# Editing a minibinder against a molybdopterin synthase sulfur carrier subunit

Target, the sulfur carrier subunit from Alphaproteobacteria: MMKILYFAWLRTTIGCTEEEITLPDNVTCVKEVLNHLRSKGGVYEQALGEDKVIRVALNQDYVQDDAPVSNNDEFAIFPPVTGG

Starting binder, 66 residues: SPEEEREILDAINEAYSAGYNILSPAFKKAKAEGDEEAIAEVKRLEKILPKFLFFALRILRELAQQ

The two are predicted to dock like this:
């Protein structure tokens, strides 16, 4: 399972600090994980919408949207202070 | 233990939020004043903050296992 961590105002908007998901077979990169989370709607779309500037770390390293992901990864999502 | 892991993650998250809350108004003020040096410094500090906290997270997790 992938562990997802939410920081700063993302945590308060989503309503949790962490959650665990099993990646669907068609979700293989950072961008696709974000799209999967956004598809849940509600607070996820509010927090992670495409108009929001957010940053991702995989296993404590900064990554780009095309970085591959797997189950057992730690996926940290946080807002940049400066908007990117 | 799961309780220790939760406490560690909560502490790291609170530390990130504190750093964000210090840097965010500093950035907004620097932008409003056109202070290019202050803008650059905030951008530098925002890159450092999560690196420091991930290092702290690793150490705290290791200590919790001992």
């Amino acid at each position: 399972m992938m562990k997802i961590l939410y920081f700063a105002w993302l945590r308060t908007t989503i309503g949790c600090t962490e959650e665990e998901i099993t990646l669907p077979d068609n979700v293989t990169c950072v961008k696709e994980v974000l799209n999967h989370l956004r598809s849940k709607g509600g607070v996820y779309e509010q927090a992670l919408g495409e108009d929001k500037v957010i940053r991702v770390a995989l296993n404590q390293d900064y990554v780009q949207d095309d970085a591959p992901v797997s189950n057992n990864d730690e996926f940290a999502i946080f807002p940049p202070v400066t908007g990117g | 233990s799961p309780e220790e892991e939760r406490e560690i993650l909560d502490a790291i998250n609170e530390a990130y939020s504190a750093g964000y809350n210090i840097l965010s108004p500093a950035f907004k003020k620097a932008k409003a004043e056109g202070d290019e040096e202050a803008i650059a410094e905030v951008k530098r500090l925002e890159k450092i903050l999560p690196k420091f906290l991930f290092f702290a997270l690793r150490i705290l997790r290791e200590l919790a296992q001992q």

The site spans target strand residues L5, F7 and F78, nearby W9 and R11, a loop carrying Q60 and Y62, and the tail from P79 to G83. The binder meets it with two helices.

All structures and effects described here come from computational prediction, not measurement. Each mutant is compared with the baseline, the best design up to that point.

## Y20I

Binder Y20, in helix 1, hydrogen-bonds to target W9 and rests against W9, P79 and V81. Isoleucine here is predicted to be harmless, with no real gain, and the baseline stays. I20 only grazes target A8, P79 and V81, while binder D10 gains a salt bridge to target R11. The W9 hydrogen bond appears dispensable.

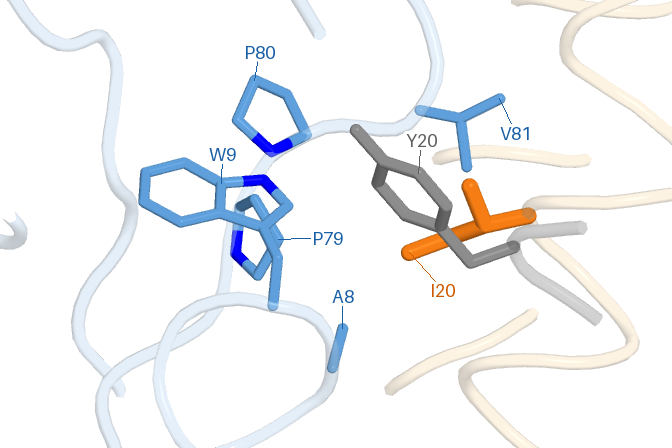
Y20I near target W9, P79 and V81, with the old side chain gray, the new one orange and target residues blue. In every panel, a dashed line is a polar contact in that particular model; the discussion ignores those that don't recur across predictions.

## E5Q/L9F

In helix 1, binder E5 forms a salt bridge with target K3 but lies near the like-charged E74, and binder L9 contacts target L5 and E18. Predicted affinity falls sharply, and the pair is dropped. The model finds no reliable placement for the binder. Either the lost charge or the bulkier ring could be responsible.

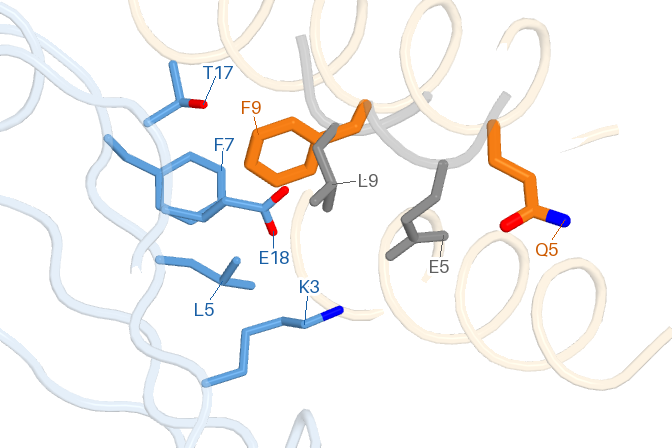
E5Q/L9F beside target K3, L5, F7, T17 and E18.

## L9K

This edit changes only binder L9, the leucine against target L5 and E18. It is predicted to weaken binding severely and is not kept. No dependable pose emerges. Although lysine could in principle pair with E18, a charge probably sits poorly against nonpolar L5.

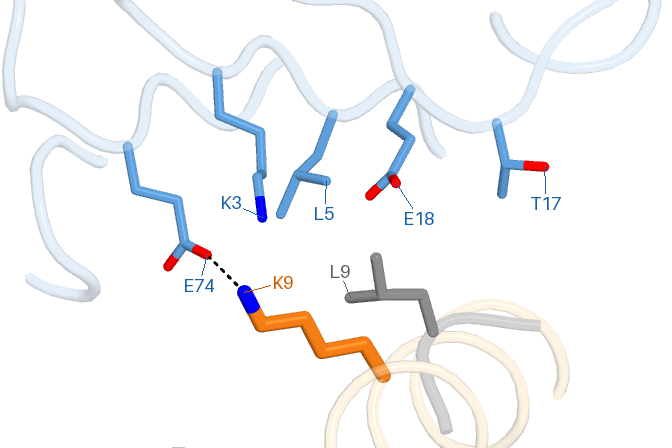
L9K with target K3, L5, T17, E18 and E74.

## E5A/S24L

Binder E5 pairs with target K3, while S24, farther along helix 1, just brushes target V81. The mutant comes out behind in the prediction, so the baseline holds. Its pose is uncertain, and the cost cannot be divided between removing a salt bridge and placing leucine near the tail.

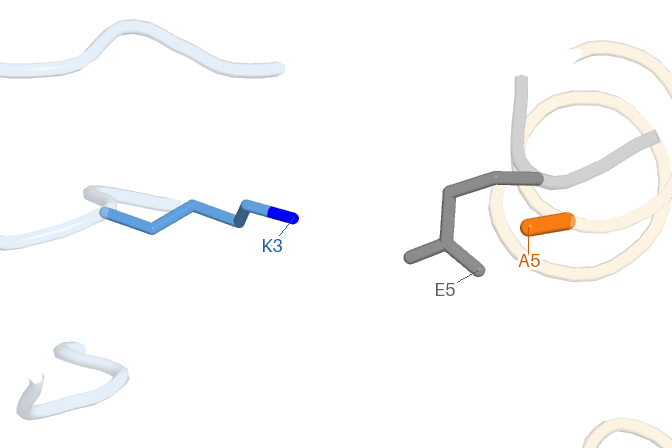
The E5A edit of E5A/S24L, next to target K3.

## K43R

Binder K43, in helix 2, lies against target T82. Arginine is predicted to strengthen binding, and K43R enters the baseline. R43 keeps the contact and adds a hydrogen bond to T82. Its guanidinium group offers more donors than lysine's amine, which may suit this polar part of the tail.

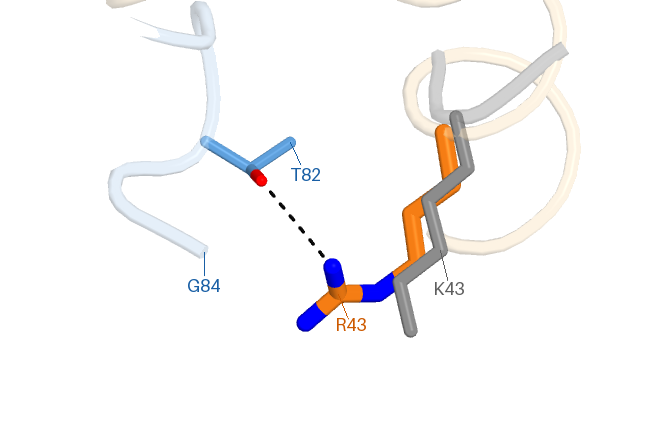
K43R beside target T82 and G84.

## S24R

Binder S24 makes only glancing contact with target V81. With arginine there, predicted affinity falls, and the baseline keeps serine. R24 hydrogen-bonds to the backbone of target V81 and G83, but binder R43 loses its bond to T82. The two arginines may be competing for the same short stretch of tail.

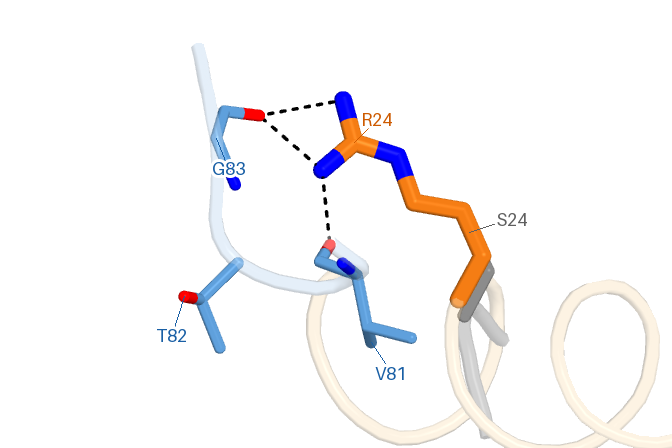
S24R with target V81, T82 and G83.

## Y16F/R58S

Binder Y16, in helix 1, nestles against target F7, A8 and F78 and hydrogen-bonds to the P79 backbone. Binder R58, in helix 2, hydrogen-bonds to target Q60. The pair is predicted to diminish binding greatly and is discarded. The binder can no longer be placed with confidence. Both edits remove a hydrogen-bonding group, and either loss might matter.

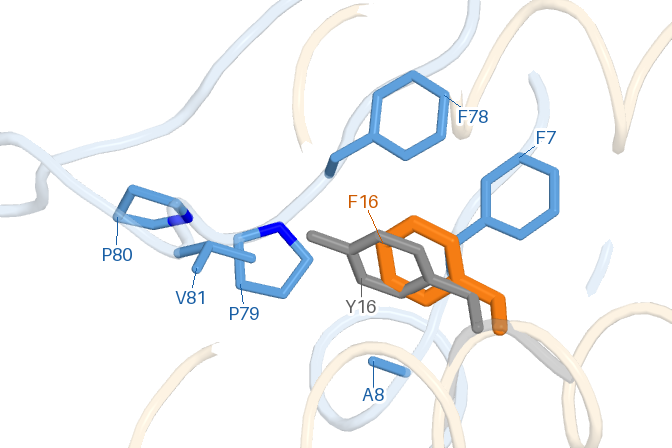
The Y16F edit of Y16F/R58S, among target F7, A8, F78 and P79.

## N13D

Binder N13, in helix 1, hydrogen-bonds to target R11 and the Y6 backbone, and touches F7, R11 and T17. Aspartate leaves predicted affinity about level and is not adopted. D13 forms a salt bridge with R11, as does binder D10, and its backbone partner becomes target A8. Binder Y16 loses contact with target F7, so gains and losses may cancel.

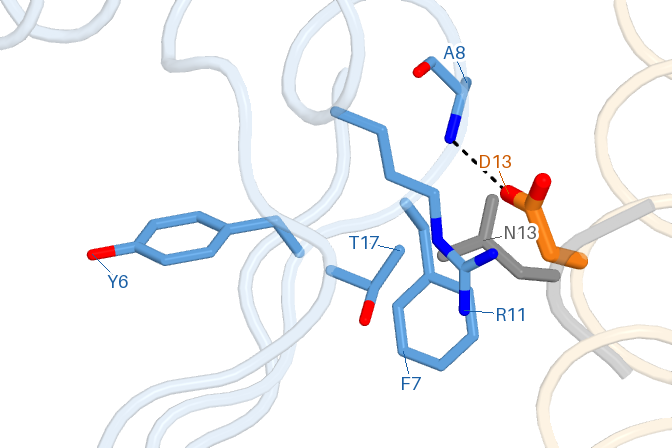
N13D with target Y6, F7, A8, R11 and T17.

## F27Y/P50I

Binder F27, in helix 1, leans on target T82, and P50, in helix 2, on target Y62 and F78. This mutant comes out ahead in the prediction, and both edits join K43R in the baseline.

Y27 and I50 keep the same partners. Binder L53 now reaches target F7 and F78, while the salt bridge from binder E5 to target K3 is among the contacts lost. Replacing proline may let helix 2 settle better on the aromatic patch, but neither edit is tested alone.

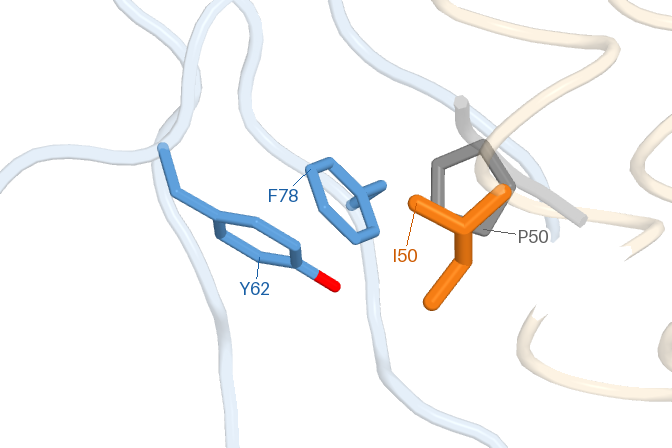
The P50I edit of F27Y/P50I, against target Y62 and F78.

## F54L

Binder F54, in helix 2, covers target A57, Q60, D61, Y62 and F78. Leucine is predicted to be harmless but no improvement, so F54 stays. L54 retains only D61 and Y62, and binder I50 loses touch with target Y62. The contacts do not explain why this costs so little, though a smaller hydrophobic side chain may suffice.

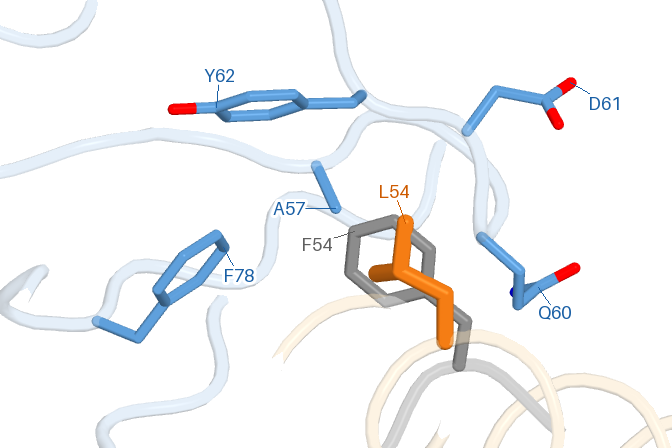
F54L with target A57, Q60, D61, Y62 and F78.

## I48A

Binder I48, in helix 2, has no persistent contact with the target. Predicted affinity hardly moves with alanine, and the baseline is unchanged. A48 makes no lasting contact either, consistent with a position outside the interface.

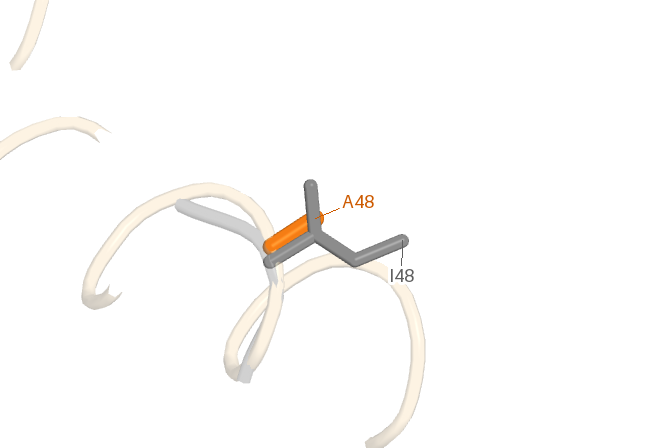
I48A, with no target residue near enough to draw.

## V42H

Binder V42, in helix 2, lightly touches target V81 and T82. Histidine is predicted to be harmful and is left out. H42 has no stable target contact, although binder D10 gains a hydrogen bond to target T17. The contacts explain little, but a larger, polar ring may disturb the binder's packing near the tail.

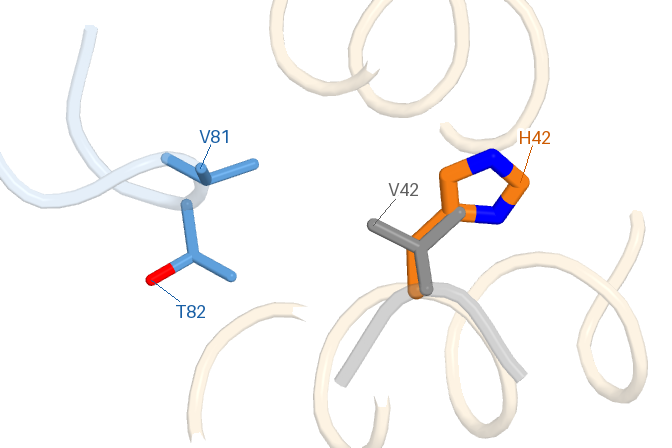
V42H near target V81 and T82.

## Y20F/L57Q

Binder Y20 hydrogen-bonds to target W9 and contacts W9, P79 and V81. Binder L57, in helix 2, sits on target L5 and F7. Predicted affinity falls steeply, and neither edit is retained. The model yields no trustworthy pose. Since Y20I gave up the W9 bond without harm on an earlier baseline, polar glutamine on a hydrophobic patch is the likelier cause, though it is not isolated.

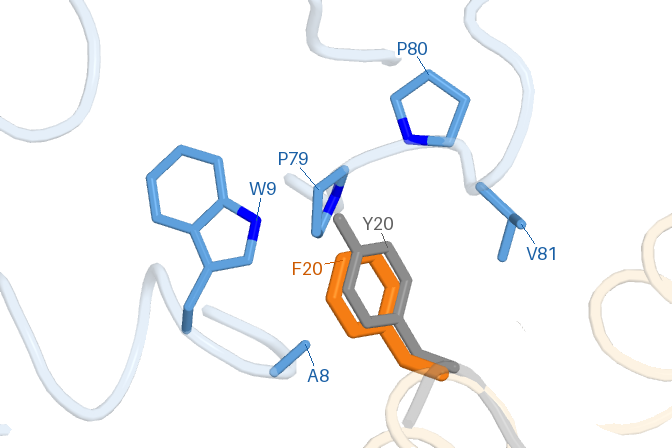
The Y20F edit of Y20F/L57Q, near target W9, P79 and V81.

## L53E

Binder L53, in helix 2, rests on target F7 and F78. Glutamate is predicted to weaken binding drastically, so leucine remains. E53 still touches F7 and forms a salt bridge with target R11, but the pose shifts. Binder L9 leaves target L5 and E18, and binder N13 loses its bond to the Y6 backbone. The carboxylate probably favors R11 over the aromatic patch, pulling the interface out of register.

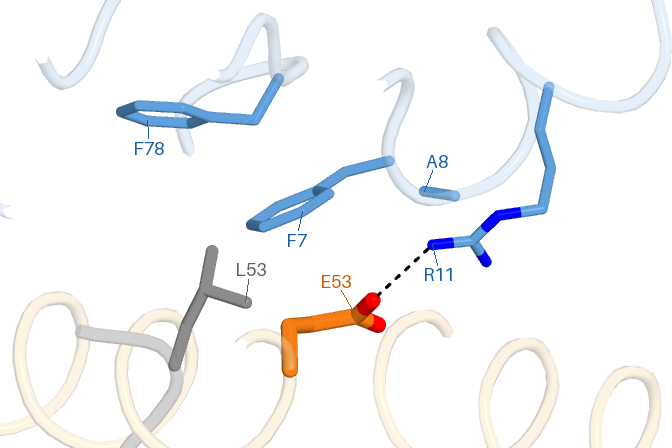
L53E with target F7, A8, R11 and F78.

## S24R

Binder S24 still only skims target V81, but the baseline now includes F27Y/P50I. Here arginine is predicted to boost binding, and it is carried forward. R24 again hydrogen-bonds to the V81 and G83 backbone, and now also packs against V81. Binder Y27 gains a hydrogen bond to the target T82 backbone.

The same edit was unfavorable before, so its value depends on context. Tyrosine can make a side-chain hydrogen bond that F27 could not, which may explain the reversal, although P50I could also contribute.

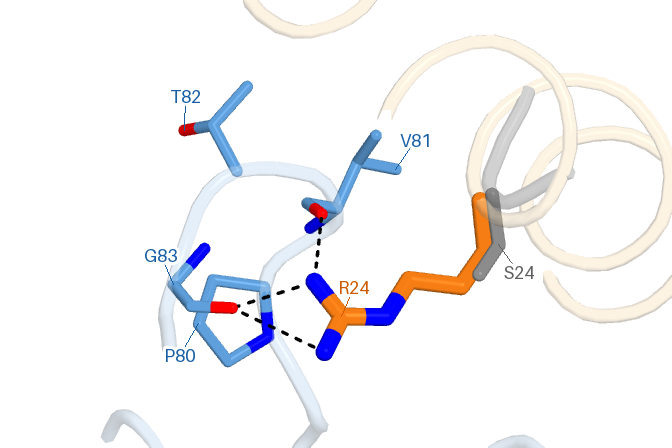
S24R alongside target P80, V81, T82 and G83.

## R43K

Binder R43 now has only marginal contact with target T82. Restoring lysine is predicted to be neutral, and the baseline keeps arginine. K43 is just as peripheral, and binder Y27 loses its bond to the T82 backbone. With R24 holding the tail, position 43 seems to matter less than it did.

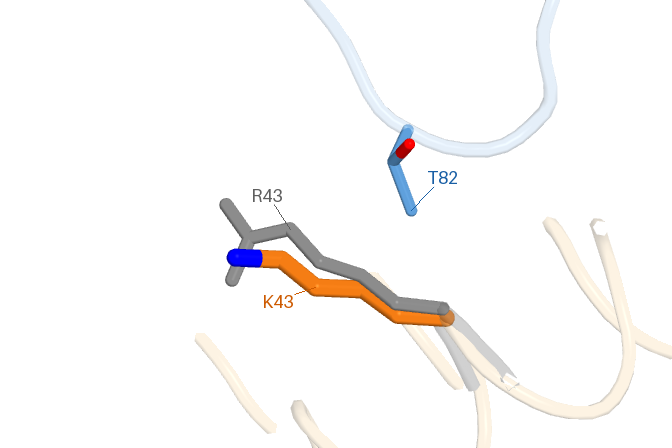
R43K beside target T82.

## The final design

The best design carries S24R/F27Y/K43R/P50I. It comes out far ahead of the start in the prediction, with a confidently modelled interface.

Final binder: SPEEEREILDAINEAYSAGYNILRPAYKKAKAEGDEEAIAEVRRLEKILIKFLFFALRILRELAQQ

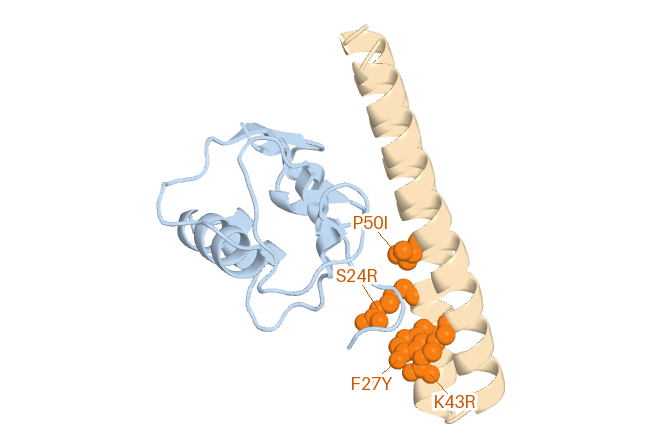
The final complex, with the target pale blue, the binder pale orange and side chains that differ from the start as orange spheres.

## What this target wants

The predictions favor a hydrophobic center. Binder L9 and L57 cover target L5, while Y16, I50, L53 and L57 cover the aromatic patch of target F7, Y62 and F78. Binder position 54 accepts phenylalanine or leucine, and position 20 accepts tyrosine or isoleucine. At the edge, position 13 takes asparagine or aspartate facing target R11.

Along the target's tail, the predictions favor long, hydrogen-bonding side chains. Binder Y16 bonds to the P79 backbone, and R24, Y27 and E46 engage V81 to G83. R24 helps only in the design that already has F27Y/P50I, and position 43 then tolerates either arginine or lysine.

The predictions disfavor lysine at binder position 9, glutamate at 53 and histidine at 42. Changes at 5, 16, 57 and 58 deserve caution, though they fared poorly only in pairs. A new salt bridge at the rim is not expected to repay the loss of hydrophobic packing in the center.